Reading a nanobody interface one variant at a time

The target is an NHLP leader peptide family natural product from a Nitrospinota bacterium; the sequence shown may be one domain of it. The binder is a nanobody, and its residues are numbered straight along the chain, not by an antibody scheme.

Target: MDETKKVELDAKWKKVAVQAVTSEEFKRRLVDDPITVLGQHGLTVPEKTEVKILSGKDFKIQLPPNPPPELEKVANWWQRRLDMIREFGKEEKVGPNSVIPEADEGV
Starting binder: EVQLVESGGGLVQTGDSLRLSCAASGSLSDVLYMAWFRQAPGKQRELVARVLINGREFYADFAKVRFTISRDTAKQTVYLQMSSLRPEDTAVYYCAVATVDDRYWGQGTQVTVSS

Predicted complex (target, then binder):
Amino acid sequence: MDETKKVELDAKWKKVAVQAVTSEEFKRRLVDDPITVLGQHGLTVPEKTEVKILSGKDFKIQLPPNPPPELEKVANWWQRRLDMIREFGKEEKVGPNSVIPEADEGV
Amino acid sequence: EVQLVESGGGLVQTGDSLRLSCAASGSLSDVLYMAWFRQAPGKQRELVARVLINGREFYADFAKVRFTISRDTAKQTVYLQMSSLRPEDTAVYYCAVATVDDRYWGQGTQVTVSS
């Protein structure tokens, strides 16, 4: 990932992340429709990728076959942020059933 | 690499108070929140309390009256003051820190409350 592009992406993400933890209304919108909300903040998924929605609002970035290494790096950056958004939604649940699963399977 | 180190656990009696501490070693990027979780034997890990970057606090129902979360941003440390402890509070208590980049867990500290 180009270092200048990474700095731009990180700065945009930081604004979103801070809003997500400080505003319940913003967090709810972000968790419900992360692609639209991220787009409103200048964050659009890379061209040549698609977004697959699994059960429980689990958003996955799909790469084309044999993706360039740079596309993989950007897609991984995106996948991590989508995973964090899903965790924001879980953190609104407080009480006996508030469980944060381990992030890494097998590690 | 960031590591979280909990301390302050131990064996106490019903009605006692206990203060847990959790300090981060290493530099954290921008912190979003700090939190305490607990896990009793045979149960799922559950949130106890969370303090946000803006200072706002959230508590599980069982903790609302008896527990207080606080943080020292200069020391990168989060605390859990527990009072009126009960046998059902017996668990491993974990601290967690979420930053803009990642989420970190401590190793846990055992709290055991005898009758």
């Amino acid at each position: 990932m180009d270092e200048t592009k990474k700095v731009e992406l990180d700065a945009k993400w930081k604004k979103v992340a801070v809003q997500a933890v400080t505003s319940e209304e913003f967090k709810r919108r972000l968790v419900d429709d992360p692609i639209t909300v991220l787009g409103q903040h200048g964050l659009t998924v890379p061209e040549k990728t698609e977004v697959k929605i699994l059960s429980g609002k689990d958003f996955k970035i799909q790469l084309p076959p044999n993706p360039p290494p740079e596309l993989e790096k950007v897609a991984n950056w995106w996948q991590r942020r989508l995973d964090m958004i899903r965790e924001f939604g879980k953190e609104e649940k407080v009480g006996p059933n508030s469980v944060i699963p381990e992030a890494d399977e097998g590690v | 690499e960031v590591q979280l180190v909990e301390s302050g656990g131990g064996l106490v009696q019903t009605g006692d108070s206990l203060r847990l501490s959790c300090a981060a070693s290493g530099s954290l990027s921008d912190v979003l929140y700090m939190a305490w979780f607990r896990q009793a034997p045979g149960k799922q890990r559950e949130l106890v309390a969370r303090v946000l970057i803006n200072g706002r606090e959230f508590y599980a129902d069982f903790a609302k009256v008896r527990f207080t979360i606080s943080r020292d941003t200069a020391k990168q440390t989060v605390y859990l003051q527990m009072s009126s402890l009960r046998p059902e509070d017996t668990a491993v208590y974990y601290c967690a820190v979420a930053t803009v980049d990642d989420r970190y867990w401590g190793q846990g500290t055992q709290v055991t409350v005898s009758s």

Structures and binding effects here are all computed; plausible as they may be, nothing has been measured.

The starting nanobody faces a mixed surface. Target residues A17, V18, V21 and F88 form an apolar patch that receives binder L32 from CDR1. Around it lie charges: target K14 pairs with binder D30, target R81 with binder D101, target R80 with binder D102, and target E91 with binder R50 and R103. Binder Y33 also hydrogen-bonds to E91. At the edges, binder N54 rests on target T22 and binder L47 on target V94. Each variant below changes the running best, which at first is this starting design.

1. The first variant combines R to K at position 50 with D to Q at position 101. In the running best, R50 in CDR2 forms a salt bridge with target E91, and D101 in CDR3 forms one with target R81. From what the model says, this pair of mutations likely diminishes binding, so neither is kept. K50 still pairs with E91 but now sits near the like-charged K27 of the target, while Q101 makes only light contacts around K6, D10, R80, R81 and M84. A likely reason is that neutral glutamine cannot replace aspartate's charge opposite R81.

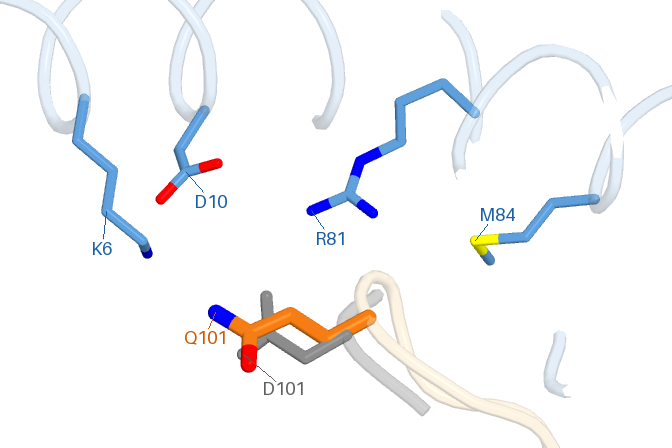
D to Q at position 101, with the old side chain in gray, the new one in orange and target residues K6, D10, R81 and M84 in blue. Each close-up shows one of several predicted models, with close polar atoms joined by dashes; the text follows the consensus of the predictions, so the two can differ.

2. Next come L to I at position 52 and I to R at position 53, neighbors in CDR2. L52 lightly touches target V21, and I53 lightly touches V21 and T22. Our model estimated that the two together diminished binding, and the running best stands. I52 lightly meets V21 and T22, and R53 lies against V18. The likely problem is a charged arginine placed against an apolar valine, though the variant does not separate the two mutations.

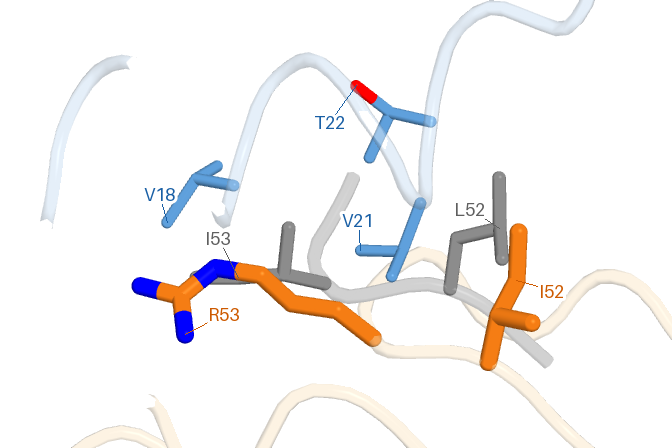
L to I at position 52 and I to R at position 53, near target residues V18, V21 and T22.

3. This variant carries L to F at position 52 and D to N at position 101. As before, L52 has only a light contact with target V21, and D101 holds its salt bridge with target R81. The variant behaves, by prediction, as a compromised binder and is set aside. F52 gains real packing, on target V21 and V107, and N101 still hydrogen-bonds to R81. Asparagine is close to aspartate in size but has no charge, so the lost ionic pairing may outweigh the extra aromatic contact.

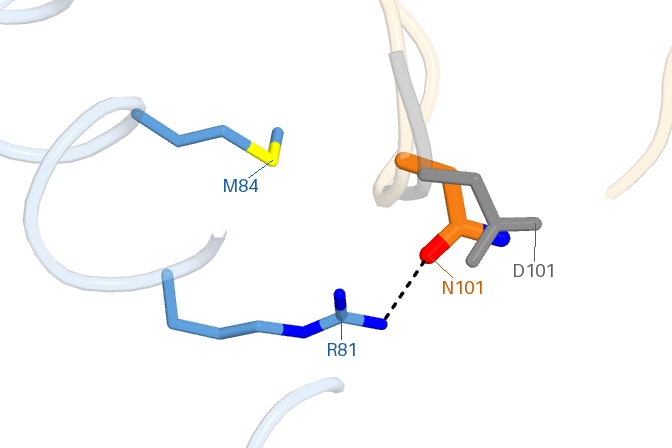
D to N at position 101, near target residues R81 and M84.

4. Here L to K at position 52 joins D to L at position 101. The old residues are the same: L52 lightly on target V21, D101 paired with target R81. Predicted binding verdict, both mutations in the binder: much worsened, and neither is carried forward. K52 lightly touches V21 and E92. L101 packs on D10, and its backbone hydrogen-bonds to R81, but the salt bridge is gone; elsewhere, binder R103 gains packing on target E87. Leucine is probably a poor fit among charged residues.

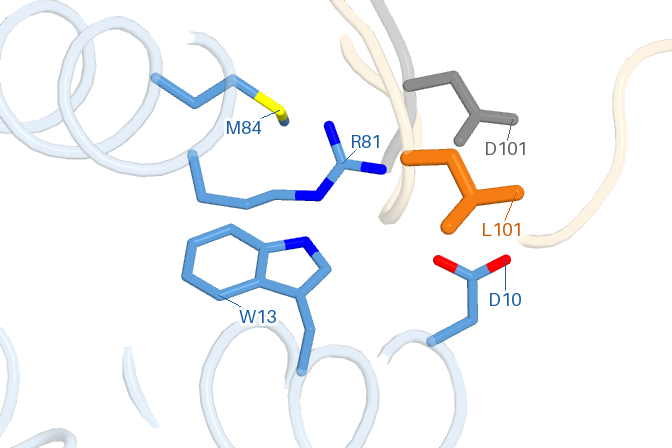
D to L at position 101, near target residues D10, W13, R81 and M84.

5. The mutations are L to I at position 32 and V to H at position 100. L32 sits on the target's apolar patch of A17, V18, V21 and F88. V100 in CDR3 packs on target K14, and its backbone hydrogen-bonds to W13. From what the model says, this combination likely diminishes binding severely, and the running best is unchanged. The prediction does not settle on a reliable placement for the variant, so there are no new contacts to interpret and no way to assign blame between the two positions.

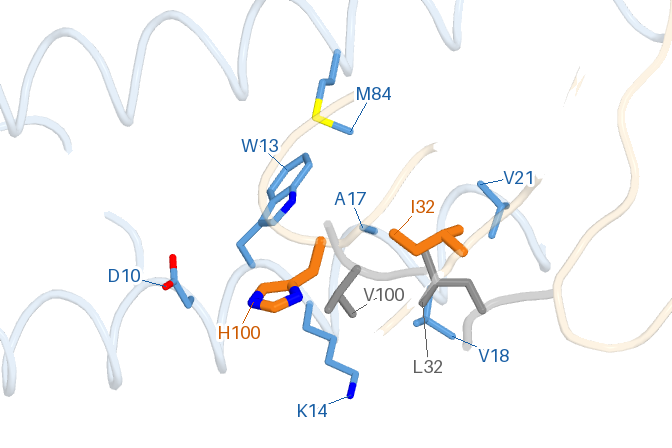
L to I at position 32 and V to H at position 100, near target residues D10, W13, K14, A17, V18, V21 and M84.

6. Now F to H at position 58 is paired with R to K at position 103. F58 in CDR2 has no steady contact with the target, while R103 in CDR3 forms salt bridges with target E87 and E91. Our model estimated that the pair boosted binding, so both mutations are carried forward into a new running best. H58 now packs on target V94, and K103 keeps the bridge to E91 but not the one to E87. The new contact at position 58 may help, though the variant cannot show which mutation matters.

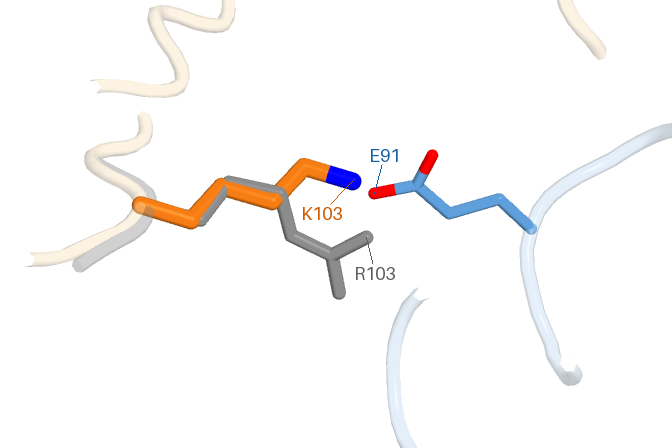
R to K at position 103 beside target residue E91, with the old binder laid onto the new pose.

7. This variant has R to Q at position 56 and D to P at position 102. R56 in CDR2 packs on target I100, and D102 in CDR3 forms a salt bridge with target R80. The variant behaves, by prediction, as a badly compromised binder, and both mutations are dropped. Q56 lightly touches T22, and P102 lightly touches R80. Binder D101 picks up a salt bridge with R80, while binder I53 loses its packing on V18. Since the pairing with R80 is taken over by a neighbor, the contacts do not fully explain so large a drop.

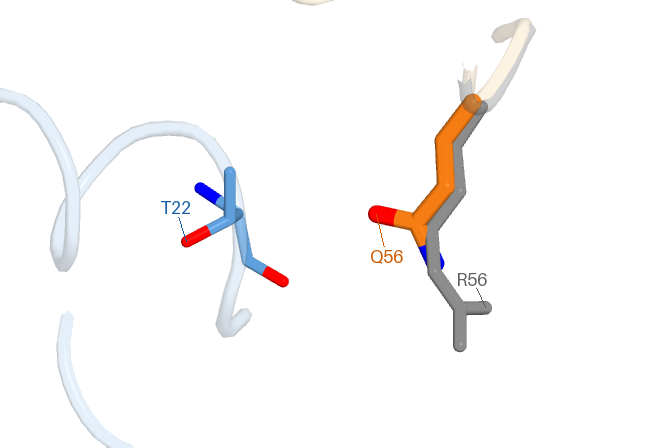
R to Q at position 56 beside target residue T22, with the old binder laid onto the new pose.

8. The next mutations, both in CDR3, are A to L at position 98 and D to G at position 102. A98 has no steady contact with the target; D102 is again paired with target R80. Predicted binding verdict, both mutations in the binder: improved, and both join the running best. L98 reaches lightly toward V21, M84 and F88, while G102 gives up the salt bridge and only lightly meets M84. A larger apolar side chain near apolar target residues is a likely benefit, and the charge at position 102 seems dispensable in this combination.

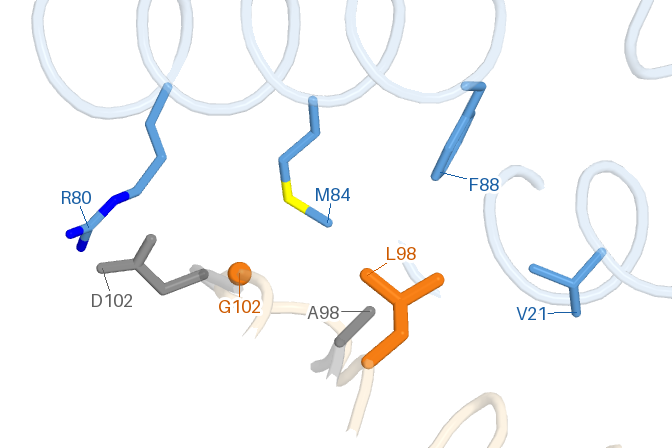
A to L at position 98 and D to G at position 102, near target residues V21, R80, M84 and F88.

9. Y to R at position 33 is combined with R to Q at position 50. Both old residues engage target E91: Y33 through a hydrogen bond and packing, R50 through a salt bridge. From what the model says, the pair likely has no effect on binding, so the running best stays as it is. R33 now forms a salt bridge with E91, and Q50 only lightly touches V94. Binder Y59 and K64 also gain packing, on target P101 and V99. Probably the positive charge has simply moved, leaving E91 still paired.

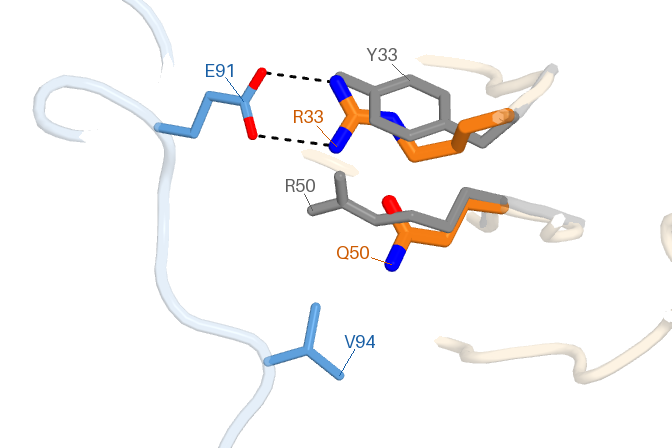
Y to R at position 33 and R to Q at position 50, near target residues E91 and V94, with the old binder laid onto the new pose.

10. R to K at position 50 returns, now with D to W at position 101. R50 is bridged to target E91, and D101 to target R81. Our model estimated that the pair did not change binding, and neither mutation is adopted. K50 keeps the bridge to E91. W101 loses the charge but spreads over D10, W13, K14, R81, P101, E105 and G106 of the target. Elsewhere, binder L98 packs on M84, V100 on A17 and K103 on S98, while K103 loses its bridge to E91 and I53 its packing on V18. Tryptophan's large aromatic surface may offset the missing charge.

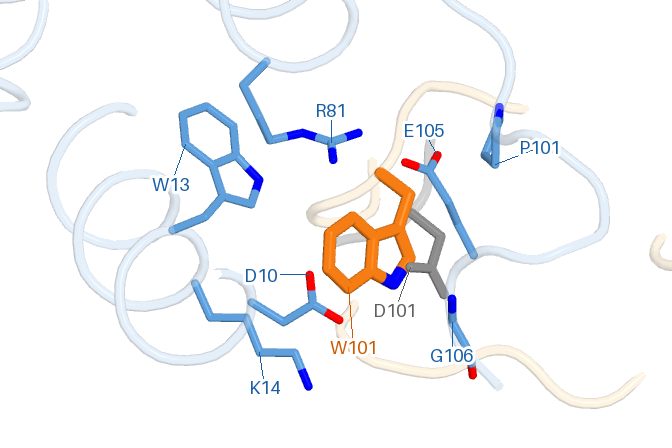
D to W at position 101, near target residues D10, W13, K14, R81, P101, E105 and G106, with the old binder laid onto the new pose.

11. Two CDR1 mutations follow: D to Y at position 30 and L to V at position 32. D30 packs on and forms a salt bridge with target K14, and L32 packs on target A17, V18 and V21. The variant behaves, by prediction, as a severely compromised binder and is not kept. Y30 packs on K14 and V18, and V32 reaches V18 and V21 but no longer A17. Binder I53 and N54 also lose their packing on V18 and T22. Uncharged tyrosine cannot replace the ionic pairing with K14, and valine is smaller than leucine; either could contribute.

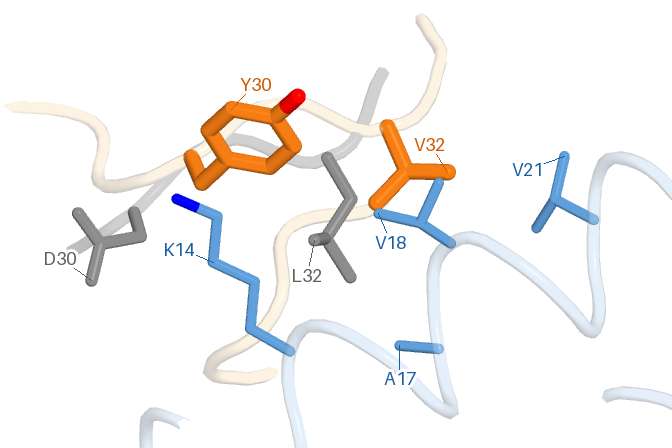
D to Y at position 30 and L to V at position 32, near target residues K14, A17, V18 and V21.

12. L to T at position 52 comes with L to A at position 98, which restores the starting residue there. L52 lightly touches target V21 and T22; L98 lightly touches V21, M84 and F88. Predicted binding verdict, both mutations in the binder: worsened, so the running best remains. T52 still brushes V21, but A98 has no steady contact. Binder L32 gains packing on F88, while binder R50 loses its salt bridge with E91. Less apolar surface at both positions is a likely part of the cost.

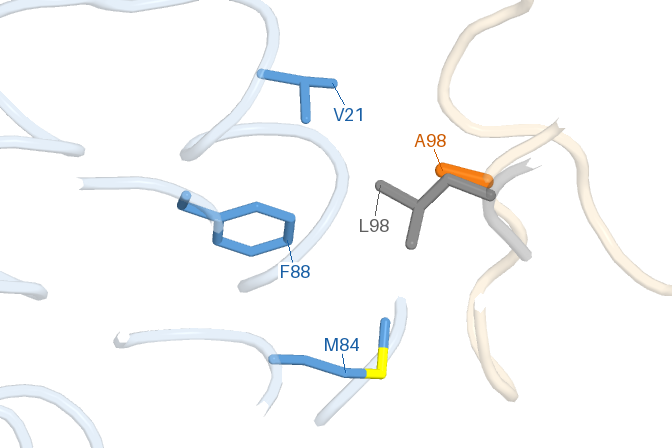
L to A at position 98, near target residues V21, M84 and F88.

13. The mutations are I to L at position 53 and G to L at position 102. I53 packs on target V18, and G102 lightly touches target M84. From what the model says, the pair likely diminishes binding strongly, and it is rejected. Yet L53 still packs on V18 and L102 still lightly meets M84. Binder L98 even gains packing on M84, while binder V100 loses its packing on K14. These modest changes do not explain the size of the drop.

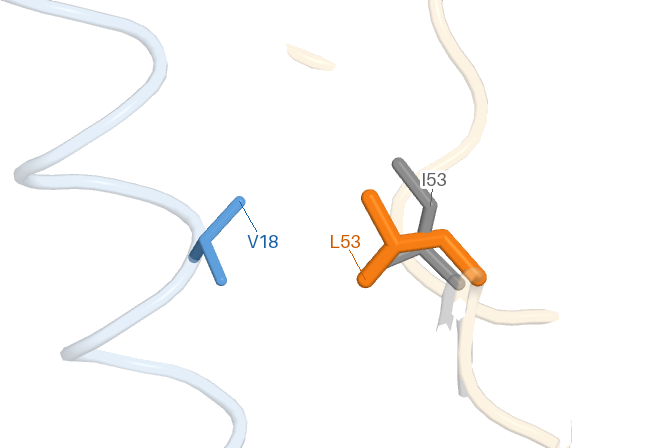
I to L at position 53 beside target residue V18, with the old binder laid onto the new pose.

14. Y to L at position 33 is joined by G to V at position 102. Y33 hydrogen-bonds to and packs on target E91; G102 has its light contact with target M84. Our model estimated that the pair diminished binding, so neither is kept. L33 and V102 both lack steady contact with the target. Binder R50 loses its salt bridge with E91, binder D101 comes near the like-charged D10, and binder L98 packs on M84. Leucine has no polar side-chain group to offer E91, a likely part of the loss.

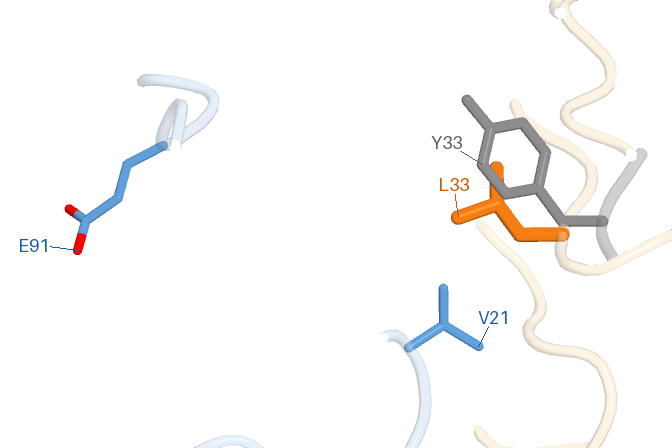
Y to L at position 33, near target residues V21 and E91.

15. This variant makes L to I at both position 32 and position 52. L32 packs on target A17, V18 and V21, and L52 lightly touches V21 and T22. The variant behaves, by prediction, as an improved binder, and both mutations enter the running best. I32 packs on A17 and V18, while I52 now packs firmly on V21 and T22. Binder Y33 also packs on V21, and the R50 side chain both packs there and hydrogen-bonds to V21's backbone; binder N54 loses its packing on T22. Fuller apolar contact around V21 is the likely reason.

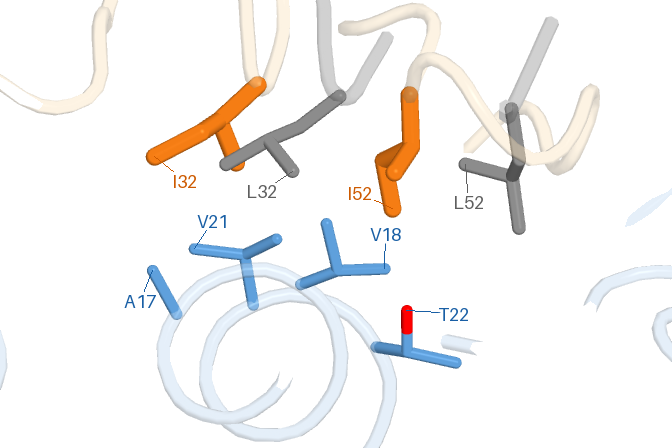
L to I at positions 32 and 52, near target residues A17, V18, V21 and T22.

16. Y to G at position 59 is tried with D to L at position 101. Y59 lightly touches target V94. D101 pairs with target R81 and makes a backbone hydrogen bond to R80, despite lying near the like-charged D10. Predicted binding verdict, both mutations in the binder: much worsened, and both are discarded. G59 lightly touches V99, and L101 only lightly meets R80, R81 and M84. Binder D30 loses its packing on K14, and binder N54 its contacts with V18 and T22. Leucine's inability to pair with R81 likely contributes.

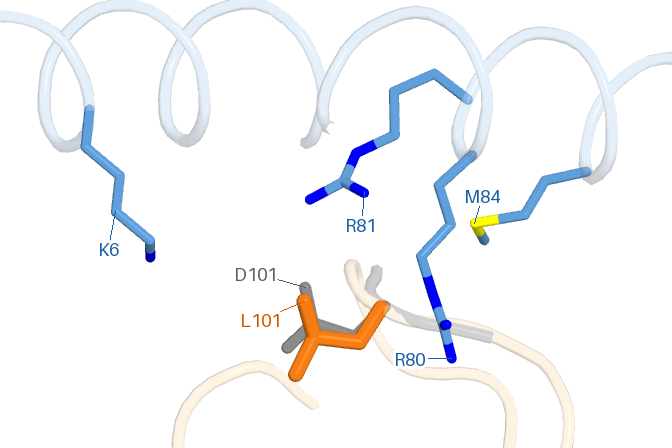
D to L at position 101, near target residues K6, R80, R81 and M84.

17. R to K at position 50 appears with T to I at position 99. R50 bridges to target E91, packs on V21 and hydrogen-bonds to V21's backbone; T99 lightly touches target M84. From what the model says, the pair likely diminishes binding, and the running best holds. K50 keeps the hydrogen bond to V21's backbone but loses the packing and the salt bridge. I99 touches M84 much as before, and binder Y59 gains packing on V99. The lost pairing with E91 is the likely reason.

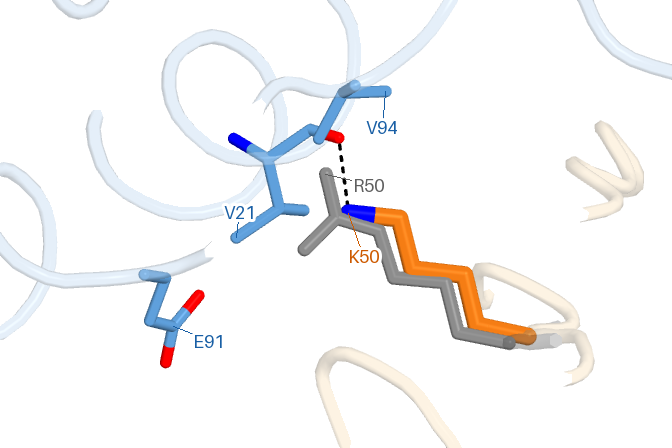
R to K at position 50, near target residues V21, E91 and V94.

18. E to T at position 57 accompanies K to R at position 103, which restores the starting residue there. E57 has no steady contact with the target, and K103 forms a salt bridge with target E91. Our model estimated that the pair did not change binding, so neither is adopted. T57 lightly touches target I100, and R103 keeps the bridge to E91. Both lysine and arginine are positively charged, which likely makes them interchangeable here.

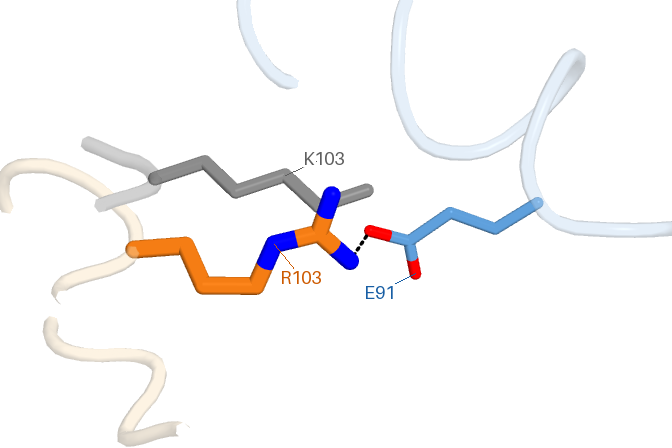
K to R at position 103, beside target residue E91.

The overall best is therefore the variant from paragraph 15. It carries L32I, L52I, F58H, A98L, D102G and R103K relative to the start, and is predicted to bind far better.

Final binder: EVQLVESGGGLVQTGDSLRLSCAASGSLSDVIYMAWFRQAPGKQRELVARVIINGREHYADFAKVRFTISRDTAKQTVYLQMSSLRPEDTAVYYCAVLTVDGKYWGQGTQVTVSS

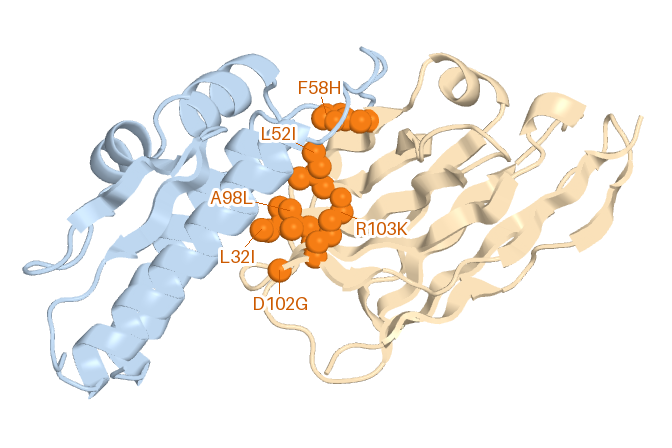
The whole final complex, with the target in pale blue, the binder in pale orange and the side chains that differ from the start as orange spheres.

What does this target want from a binder? The predictions favor apolar side chains over A17, V18, V21 and F88 of the target. Isoleucine at binder positions 32 and 52 does well when the two come together, and leucine at 98 is favored over alanine, though always alongside another mutation. Position 53 is best left as isoleucine: the variants with arginine or leucine there both lose, the second for unclear reasons.

Around that patch, charge should be matched. Aspartate at position 30 suits target K14. Aspartate at 101 suits target R81; glutamine, asparagine and leucine all appear in losing variants, and only tryptophan, with its broad contacts, holds level. Target E91 wants a positive partner. Arginine at 50 is the safest choice, since lysine there gives mixed results, while at 103 lysine and arginine look equivalent. Tyrosine at 33 also serves E91, and arginine can stand in when 50 becomes glutamine, but leucine appears only in a losing variant.

Not every salt bridge is worth defending: glycine at 102 is accepted despite losing one, whereas proline, leucine and valine there all occur in losing variants. Histidine at 58 may help by reaching target V94. The main things to avoid are uncharged, poorly contacting replacements at 101 and charge against the valines. Because the mutations were made in pairs, these remain predicted tendencies, not proven rules for single positions.